# Mutational analysis of a minibinder against a cyclic nucleotide-binding domain

A binder at this site had to cover an extended hydrophobic surface while also satisfying the amides, charged side chains and backbone groups scattered along it. The target was a cyclic nucleotide-binding domain-containing protein from Betaproteobacteria, and the binder was a 73-residue design with three helices. All structures and outcomes described here came from model predictions, not from experiments.

Target sequence: MSGFVKVQFKAGERLFSAGDPADRLYVIEEGSVQLLDGKTGQPFATLVQGESFGEQAVLAHGVRGATAVAQGEVRCIEITGTGLRQLLASQPPIVNSLFEALQLQLHMHNVLRQRA

Starting binder sequence: MTAEEIKEKAREILENDGDREALYSLLLELAEKVYEESQYSSDYDEDTRLLITVIYKKVDNLVKRYNNNERAY

The predicted pose of the binder on its target:
């Protein structure tokens, strides 16, 4: 989709900080991104090529729960919330069902892990 | 198993709160099948293939995080 924008970040650069309004998500094309917990500041994930982040807060119309930091030079595809919703609306049902199932299970996974 | 059968099974398992391991396994199976189809089929455009790849990578990560009792994102 021509609406997807390629962006680049330098080592140590923040793609977003915890508490920021969530209006877009990222897909990593090259490099890696570290996610830091918004409350503790502790790293909890390192994401690499092909992985995405930031979509849950965008779909929930919320704020970032984590800070995203480039660990070296990082190139991403940036997708706005509007762009993601438009893409999902045009998908075959099986793709939409997979995406919905993934979002539900990600949410449940993190909620249940915190309660344990 | 057809794509429609896989979708129906996923719906049944998602409605069953008590079987998380089966949900993780089924989600991975579905994502792998759709991903494989996207490699051969001309029915998907490039944006759809990107979305399918994102889904597959997220599912793979989720399963790994579940197995390690780690936060998923």
């Amino acid at each position: 989709m021509s609406g997807f924008v390629k962006v680049q970040f330098k080592a140590g650069e923040r793609l977003f900080s915890a508490g920021d309004p969530a209006d877009r998500l990222y897909v990593i094309e090259e490099g890696s991104v570290q996610l830091l917990d918004g409350k503790t500041g502790q790293p909890f994930a390192t994401l690499v090529q092909g992985e995405s982040f930031g979509e849950q807060a965008v779909l929930a119309h919320g704020v970032r729960g984590a800070t995203a930091v480039a660990q070296g030079e990082v190139r991403c595809i940036e997708i706005t919330g509007t762009g993601l919703r438009q893409l999902l609306a045009s998908q075959p049902p099986i793709v939409n069902s997979l995406f919905e199932a993934l979002q539900l299970q990600l949410h449940m996974h993190n909620v249940l892990r915190q309660r344990a | 198993m057809t794509a429609e059968e896989i979708k129906e099974k996923a719906r049944e398992i998602l409605e069953n709160d008590g079987d998380r391991e089966a949900l993780y396994s089924l989600l991975l199976e579905l994502a792998e099948k759709v991903y494989e189809e996207s490699q051969y089929s001309s029915d998907y455009d490039e944006d759809t293939r990107l979305l399918i790849t994102v889904i597959y990578k997220k599912v793979d990560n989720l399963v790994k995080r579940y197995n390690n009792n780690e936060r998923a994102y």

In the starting model, binder helix 3 ran across both helices and strands of the target. Helix 2 lay along the target helix bearing L98 and Q105, helix 1 made contact through K7, and the C-terminal loop reached target L35 and F44. All mutations were in the binder. Each mutant was made from and compared with the parent, meaning the best design up to that point.

(1) R20M+Y73F was predicted to be neutral. Binder M20 kept the arginine's contact with target L112 and added H109, while F73 extended the tyrosine's packing against target L35 and F44 to A45 and L47. Neither the charge at position 20 nor the hydroxyl at 73 seemed essential, but the extra contacts brought no net gain. The starting design remained the parent.

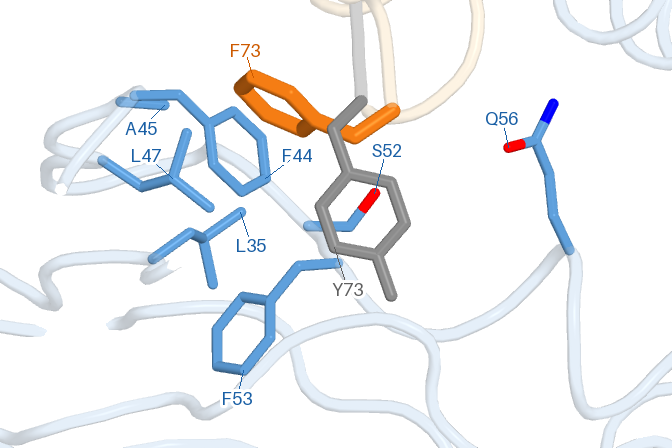
Binder mutation Y73F, with the old side chain in gray, the new one in orange, and target residues including L35, F44, A45 and L47 in blue. Here and below, any dashes link polar atoms that lie close in one sampled model; a bond that most other predictions lack is treated as absent in the text.

(2) With L23F+L51E, computed binding went down sharply. No reliable complex was obtained, so the new contacts were unknown. In the parent, L23 lay against target Q105, and L51 sat among target L87, L88, Q91, V95 and F99. A carboxylate would plausibly fit this largely nonpolar pocket poorly, although the two mutations were not separated. The mutant was discarded.

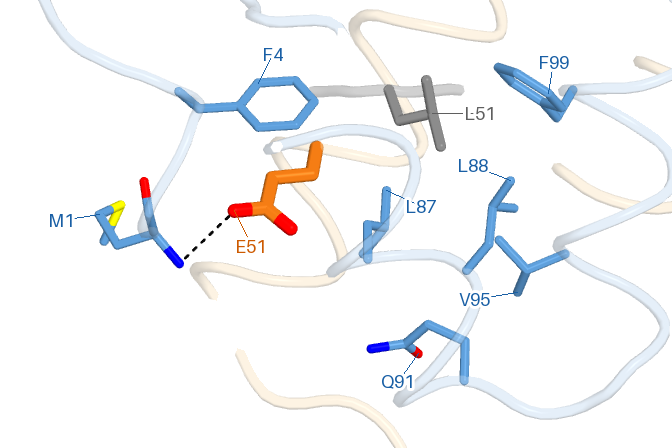
Binder mutation L51E with target L87, L88, Q91, V95 and F99.

(3) Y24F+L50F left computed binding essentially unchanged. Binder F24 still rested on target Q105 but, lacking a hydroxyl, lost the hydrogen bond to H109. The larger F50 retained contact with target F4 and I77 and also reached V27. Either both changes mattered little or their effects cancelled, and neither was carried forward.

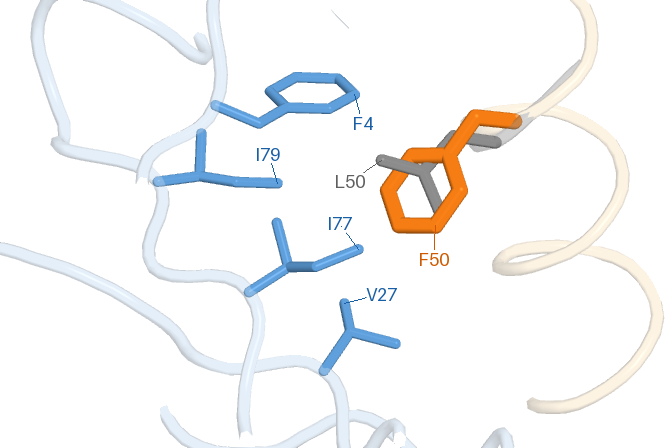
Binder mutation L50F with target F4, V27, I77 and I79.

(4) N69Q+Y73F was predicted to be neutral, and the parent was kept. Binder residue 69 only grazed target R113, even with the longer amide. F73 again added target A45 and L47 to its contacts with L35 and F44. Together with mutant 1, this suggested that either aromatic ring suited the patch.

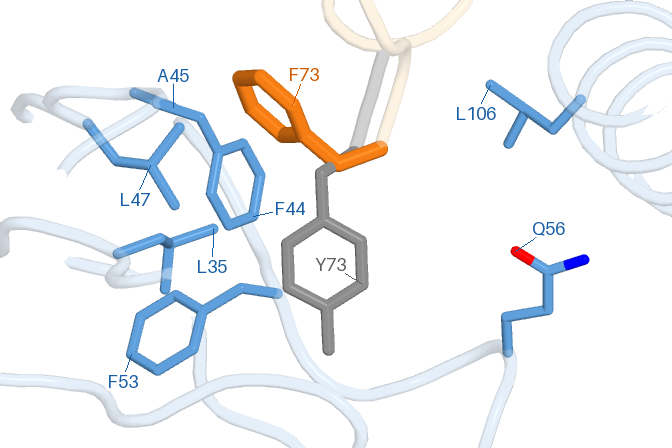
Binder mutation Y73F beside target L35, F44, A45 and L47.

(5) R20Y+T48L+E70Y was predicted to diminish binding and was dropped. In the parent, R20 contacted target L112, T48 hydrogen-bonded to target Q91, and the E70 backbone bonded to target H109. Leucine offers no equivalent of the threonine hydroxyl, which may have contributed. However, the mutant could not be placed reliably, leaving the cause unresolved.

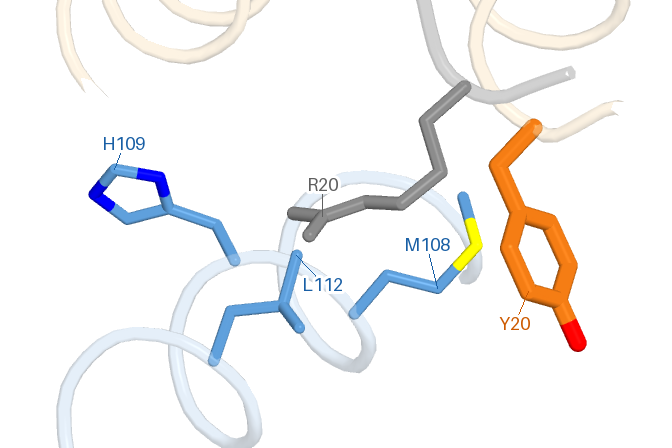
Binder mutation R20Y with target M108, H109 and L112.

(6) S38T+V59A was predicted to be beneficial. Binder residue 38, in helix 2, had no persistent target contact in either form, and A59 touched target L102 as the valine had. Elsewhere, binder I55 gained target L102, L50 gained V27 and A3 gained P93, while contacts such as binder V34 with target L98 disappeared. The smaller alanine may have let helix 3 settle more closely, though an indirect effect of T38 was also possible. This mutant became the parent.

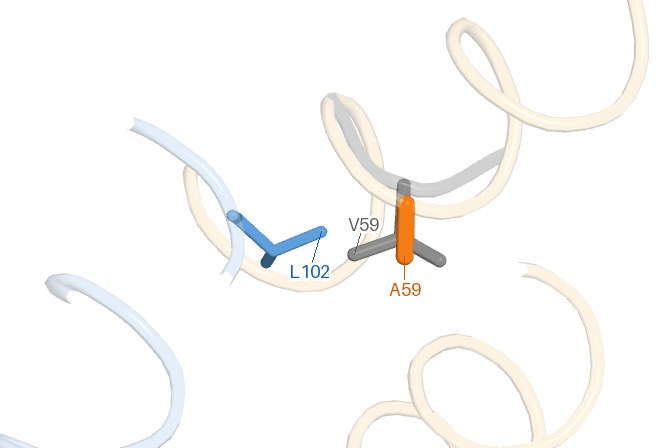
Binder mutation V59A with target L102.

(7) For L51I+K58F+E70D, computed binding fell steeply, and no dependable binding mode emerged. The parent's K58 formed a salt bridge with target E55 and a hydrogen bond to the target S52 backbone, neither of which a phenyl ring can supply. Isoleucine at 51 altered the shape presented to the nonpolar pocket, while E70D shortened a residue that bonded through its backbone. The first two changes seemed the likelier causes, and none of the three was kept.

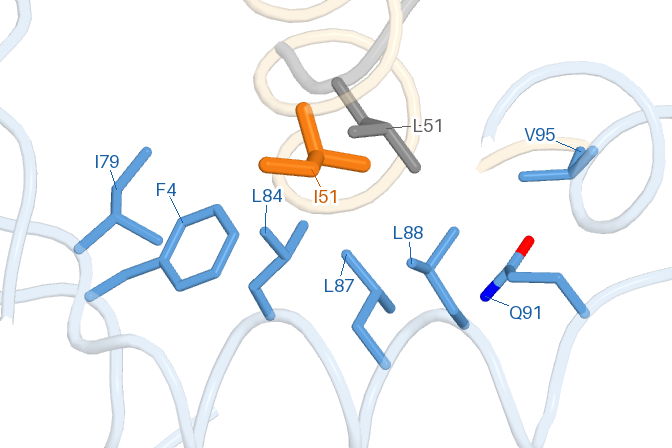
Binder mutation L51I with target F4, L87, L88, Q91 and V95.

(8) L23I+L51K+K57F was predicted to be strongly deleterious and was rejected. Its placement on the target was too uncertain to assign contacts. Binder L23 had touched target Q105 and K57 had touched target G50, whereas L51 had filled the pocket around target L88 and F99. Replacing that well-fitted leucine with a charged residue was probably costly, though the other mutations could have contributed.

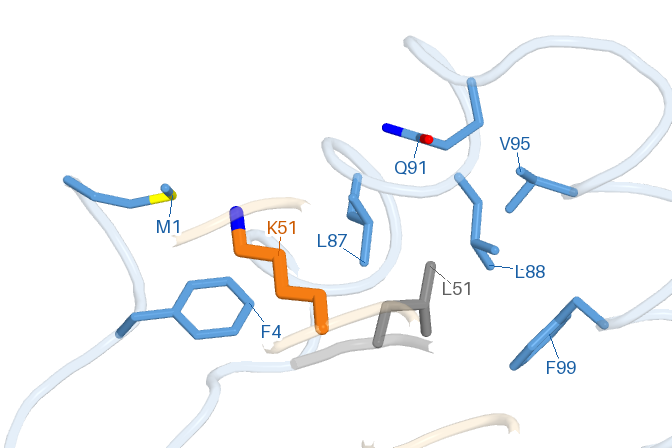
Binder mutation L51K with target L87, L88, Q91, V95 and F99.

(9) A3P+L23F was predicted to boost binding greatly. Binder A3 had touched target P93, whereas P3 also packed against I94 and made a backbone hydrogen bond to S97. Further along helix 1, I6 and K7 gained target S97, and A10 gained target A101. F23 lay against target Q105, as the leucine had. Proline is well tolerated in a helix's first turn and may have helped seat helix 1, but the credit could not be divided. Both mutations entered the parent, and the tolerance of F23 here pointed to L51E as the liability in mutant 2.

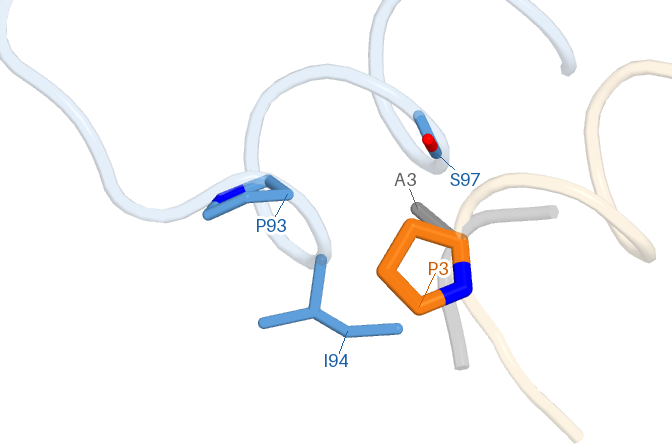
Binder mutation A3P with target P93, I94 and S97.

(10) L27R+V54I sent computed binding far down. Binder L27 had packed against target A101 and L102, but the arginine only brushed Q105. I54 kept the valine's contacts with target V27 and S52, while binder P3 lost its hydrogen bond to target S97. Exchanging a nonpolar contact for a long, charged side chain at 27 was the more plausible cause. The parent was retained.

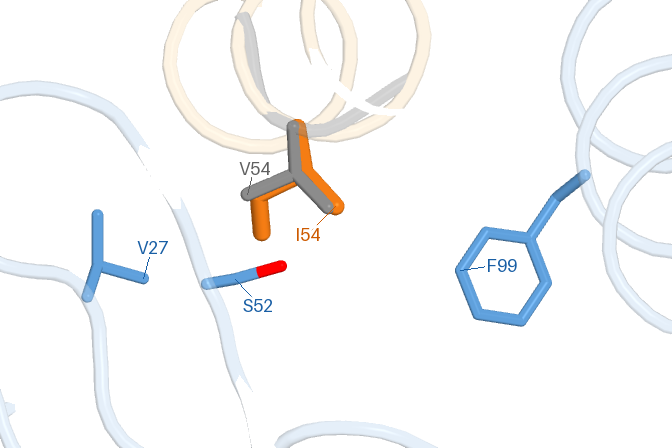
Binder mutation V54I with target V27, S52 and F99.

(11) With K7L+A10S+D47G, computed binding went up. Binder L7 gave up the lysine's salt bridge to target E100 but packed against both E100 and S97. S10 preserved the alanine's contact with target A101 and its backbone bond to Q105, and added a side-chain hydrogen bond to Q105. Binder L14 also gained that glutamine. G47 largely relinquished the aspartate's packing against target F4 and L87. The new hydrogen bond and the removal of a carboxylate from nonpolar surroundings were both plausible benefits, though neither was isolated. All three mutations were carried forward.

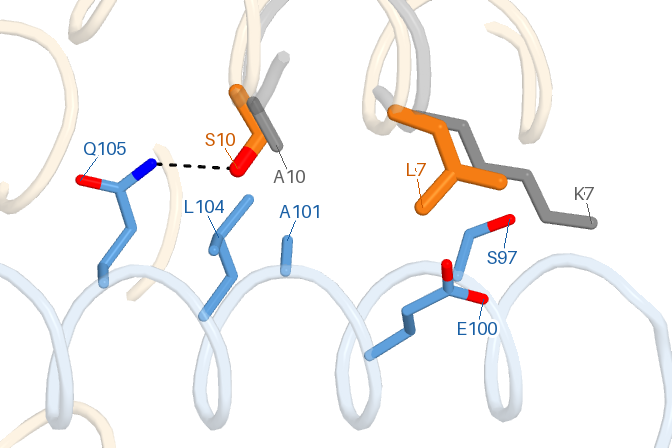
Binder mutations A10S and K7L with target S97, E100, A101, L104 and Q105.

(12) R65S+Y66I+N69G was predicted to diminish binding severely. Binder R65 had hydrogen-bonded to the target F44 backbone, Y66 had rested on target H109, and N69 had skimmed target R113. None of the smaller replacements held a lasting contact, which probably loosened the end of helix 3. Helix 1 was also affected, as P3 lost its contact with target P93 and its bond to S97, and I6 left S97. The parent was unchanged.

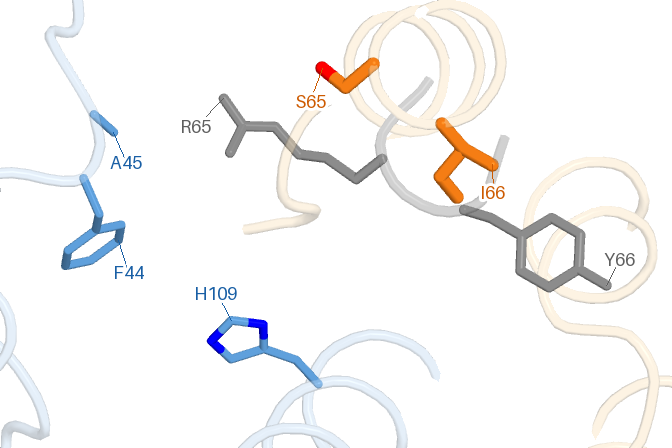
Binder mutations R65S and Y66I with target F44, A45 and H109.

(13) L50F+N68K was predicted to be highly deleterious and was set aside. Binder F50 touched target F4, V27 and I77, just as the leucine had, and residue 68 engaged the target in neither form. These local contacts did not explain the result, particularly as L50F had been part of neutral mutant 3. The same helix 1 contacts were lost as in mutant 12, so the current parent may have been less able to accommodate the ring, but an effect of K68 was not excluded.

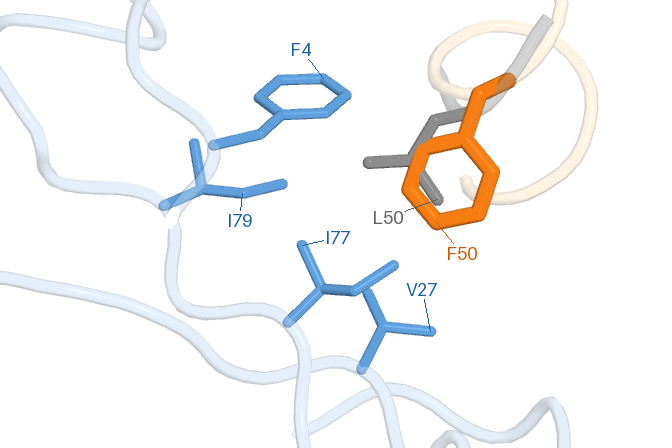
Binder mutation L50F beside target F4, V27, I77 and I79.

(14) V54M+Y66I lowered computed binding markedly. Binder M54 kept target V27 and S52 and additionally reached L25, while I66 touched target H109 as the tyrosine had. Binder P3 and I6 again lost contacts with target P93 and S97. The mutated sites offered no clear explanation, although Y66I had also been present in mutant 12. Neither mutation was adopted.

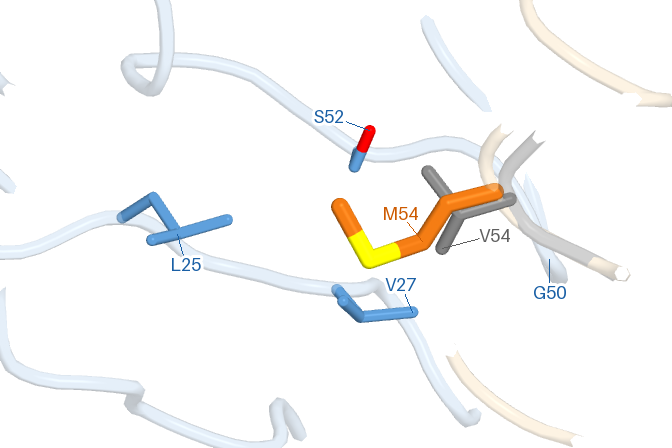
Binder mutation V54M with target L25, V27, G50 and S52.

(15) For L50F+E70V, computed binding dropped far below that of the parent, which was kept. Binder V70 preserved the backbone hydrogen bond to target H109, while F50 held target V27 and I77 but lost F4. The losses at the start of helix 1 recurred. A second large decline involving L50F suggested that leucine better suited this parent, though the mutation was never made alone.

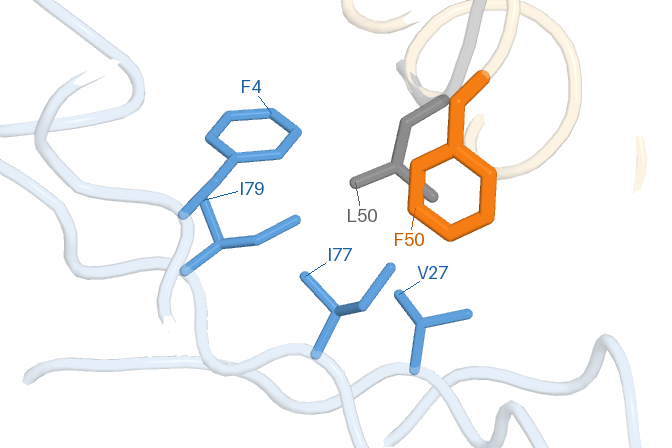
Binder mutation L50F among target F4, V27, I77 and I79.

(16) L51M+E70V was predicted to be strongly deleterious. Binder M51 touched target F4 in place of the leucine's L87, L88, Q91, V95 and F99. The binder shifted on the target, and V70 lost the backbone bond to target H109. Since that bond had survived E70V in mutant 15, methionine was the likelier source of the shift, implying that the pocket selected for shape as well as hydrophobicity. The mutant was discarded.

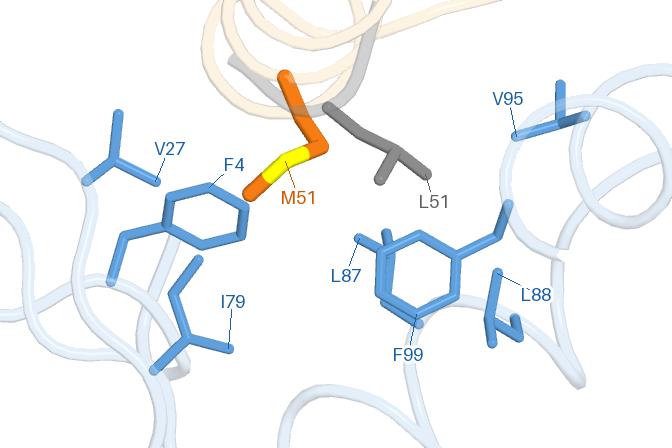
Binder mutation L51M with target F4, L87, L88, V95 and F99.

(17) I6L+L14V was predicted to diminish binding greatly. Binder I6 had packed against target S97 and L98, whereas L6 made no sustained contact. L14 had spanned target L104, Q105 and M108, but the shorter valine reached only M108. Binder P3 and S10 lost contacts too. Side-chain length and branching therefore appeared to matter on this face of helix 1, and the parent was retained.

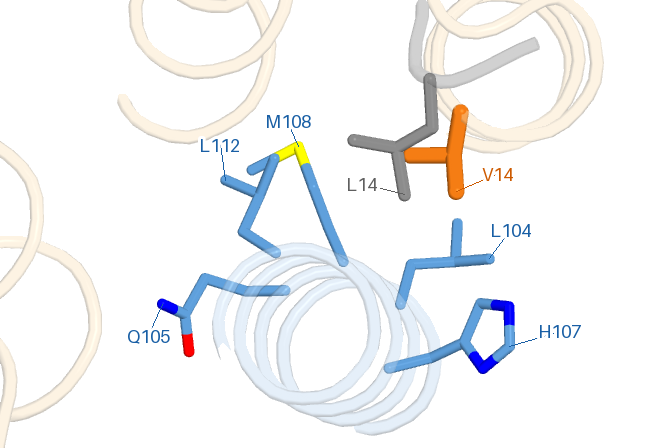
Binder mutation L14V with target L104, Q105, H107, M108 and L112.

(18) With F23Y+G47N+L51R, computed binding went down sharply, and the model gave no trustworthy arrangement of the two chains. In the parent, F23 lay against target Q105 and G47 made only glancing contact with target M1, F4 and L87. A bulky cation in the pocket occupied by binder L51 was the most likely problem, consistent with the other replacements there. None of the mutations was kept.

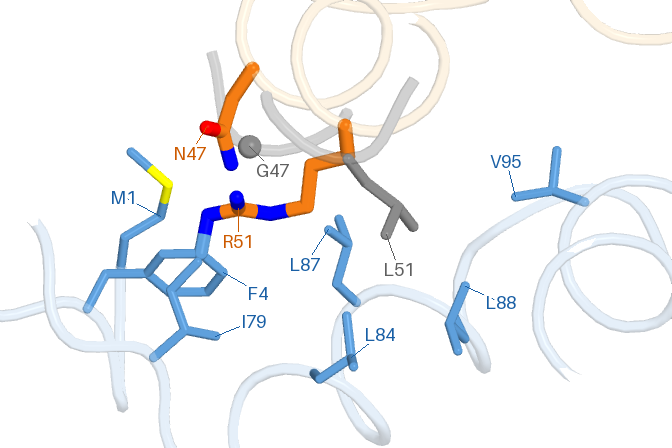
Binder mutations L51R and G47N with target M1, F4, L87, L88 and V95.

The best design overall was mutant 11, which differed from the start by A3P+K7L+A10S+L23F+S38T+D47G+V59A. Its predicted binding was far better than that of the starting design, and its interface was modelled with confidence.

Final binder sequence: MTPEEILEKSREILENDGDREAFYSLLLELAEKVYEETQYSSDYDEGTRLLITVIYKKADNLVKRYNNNERAY

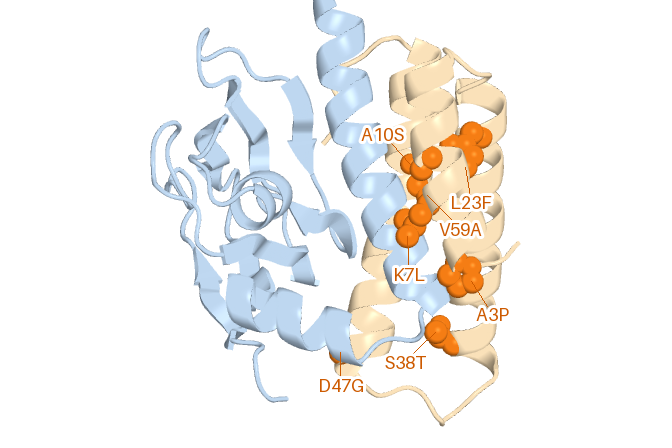
The final complex, with the target in pale blue, the binder in pale orange and the side chains that differ from the start as orange spheres.

Taken together, the predictions favored a closely fitted aliphatic core on binder helix 3. Leucine at 51 filled the pocket of target L87, L88, Q91, V95 and F99, supported by binder L50, V54 and I55. A small residue at 59 and leucine at 27 met target L102. Around this core, the best design retained polar links from binder T48 to target Q91, K58 to E55 and S52, R65 to the F44 backbone, and R71 to D37. Binder Y66 covered target H109, and either tyrosine or phenylalanine appeared acceptable at 73.

The predictions also favored helix 1 lying along target P93 to M108, with proline at binder position 3, isoleucine at 6, leucines at 7 and 14, and a small hydroxyl side chain at 10. That serine shared target Q105 with the aromatic residues at binder positions 23 and 24. Contacts at the start of helix 1 appeared with the largest predicted gain and were repeatedly lost in later declines.

The changes to avoid, as inferred from mutants that each combined several mutations, were charge or altered shape at binder position 51, charge at 27, loss of the lysine at 58, smaller residues at 14, 65 and 66, and altered branching at 6. Once helix 1 was engaged, added bulk at 50 or 54 was also associated with much weaker predicted binding.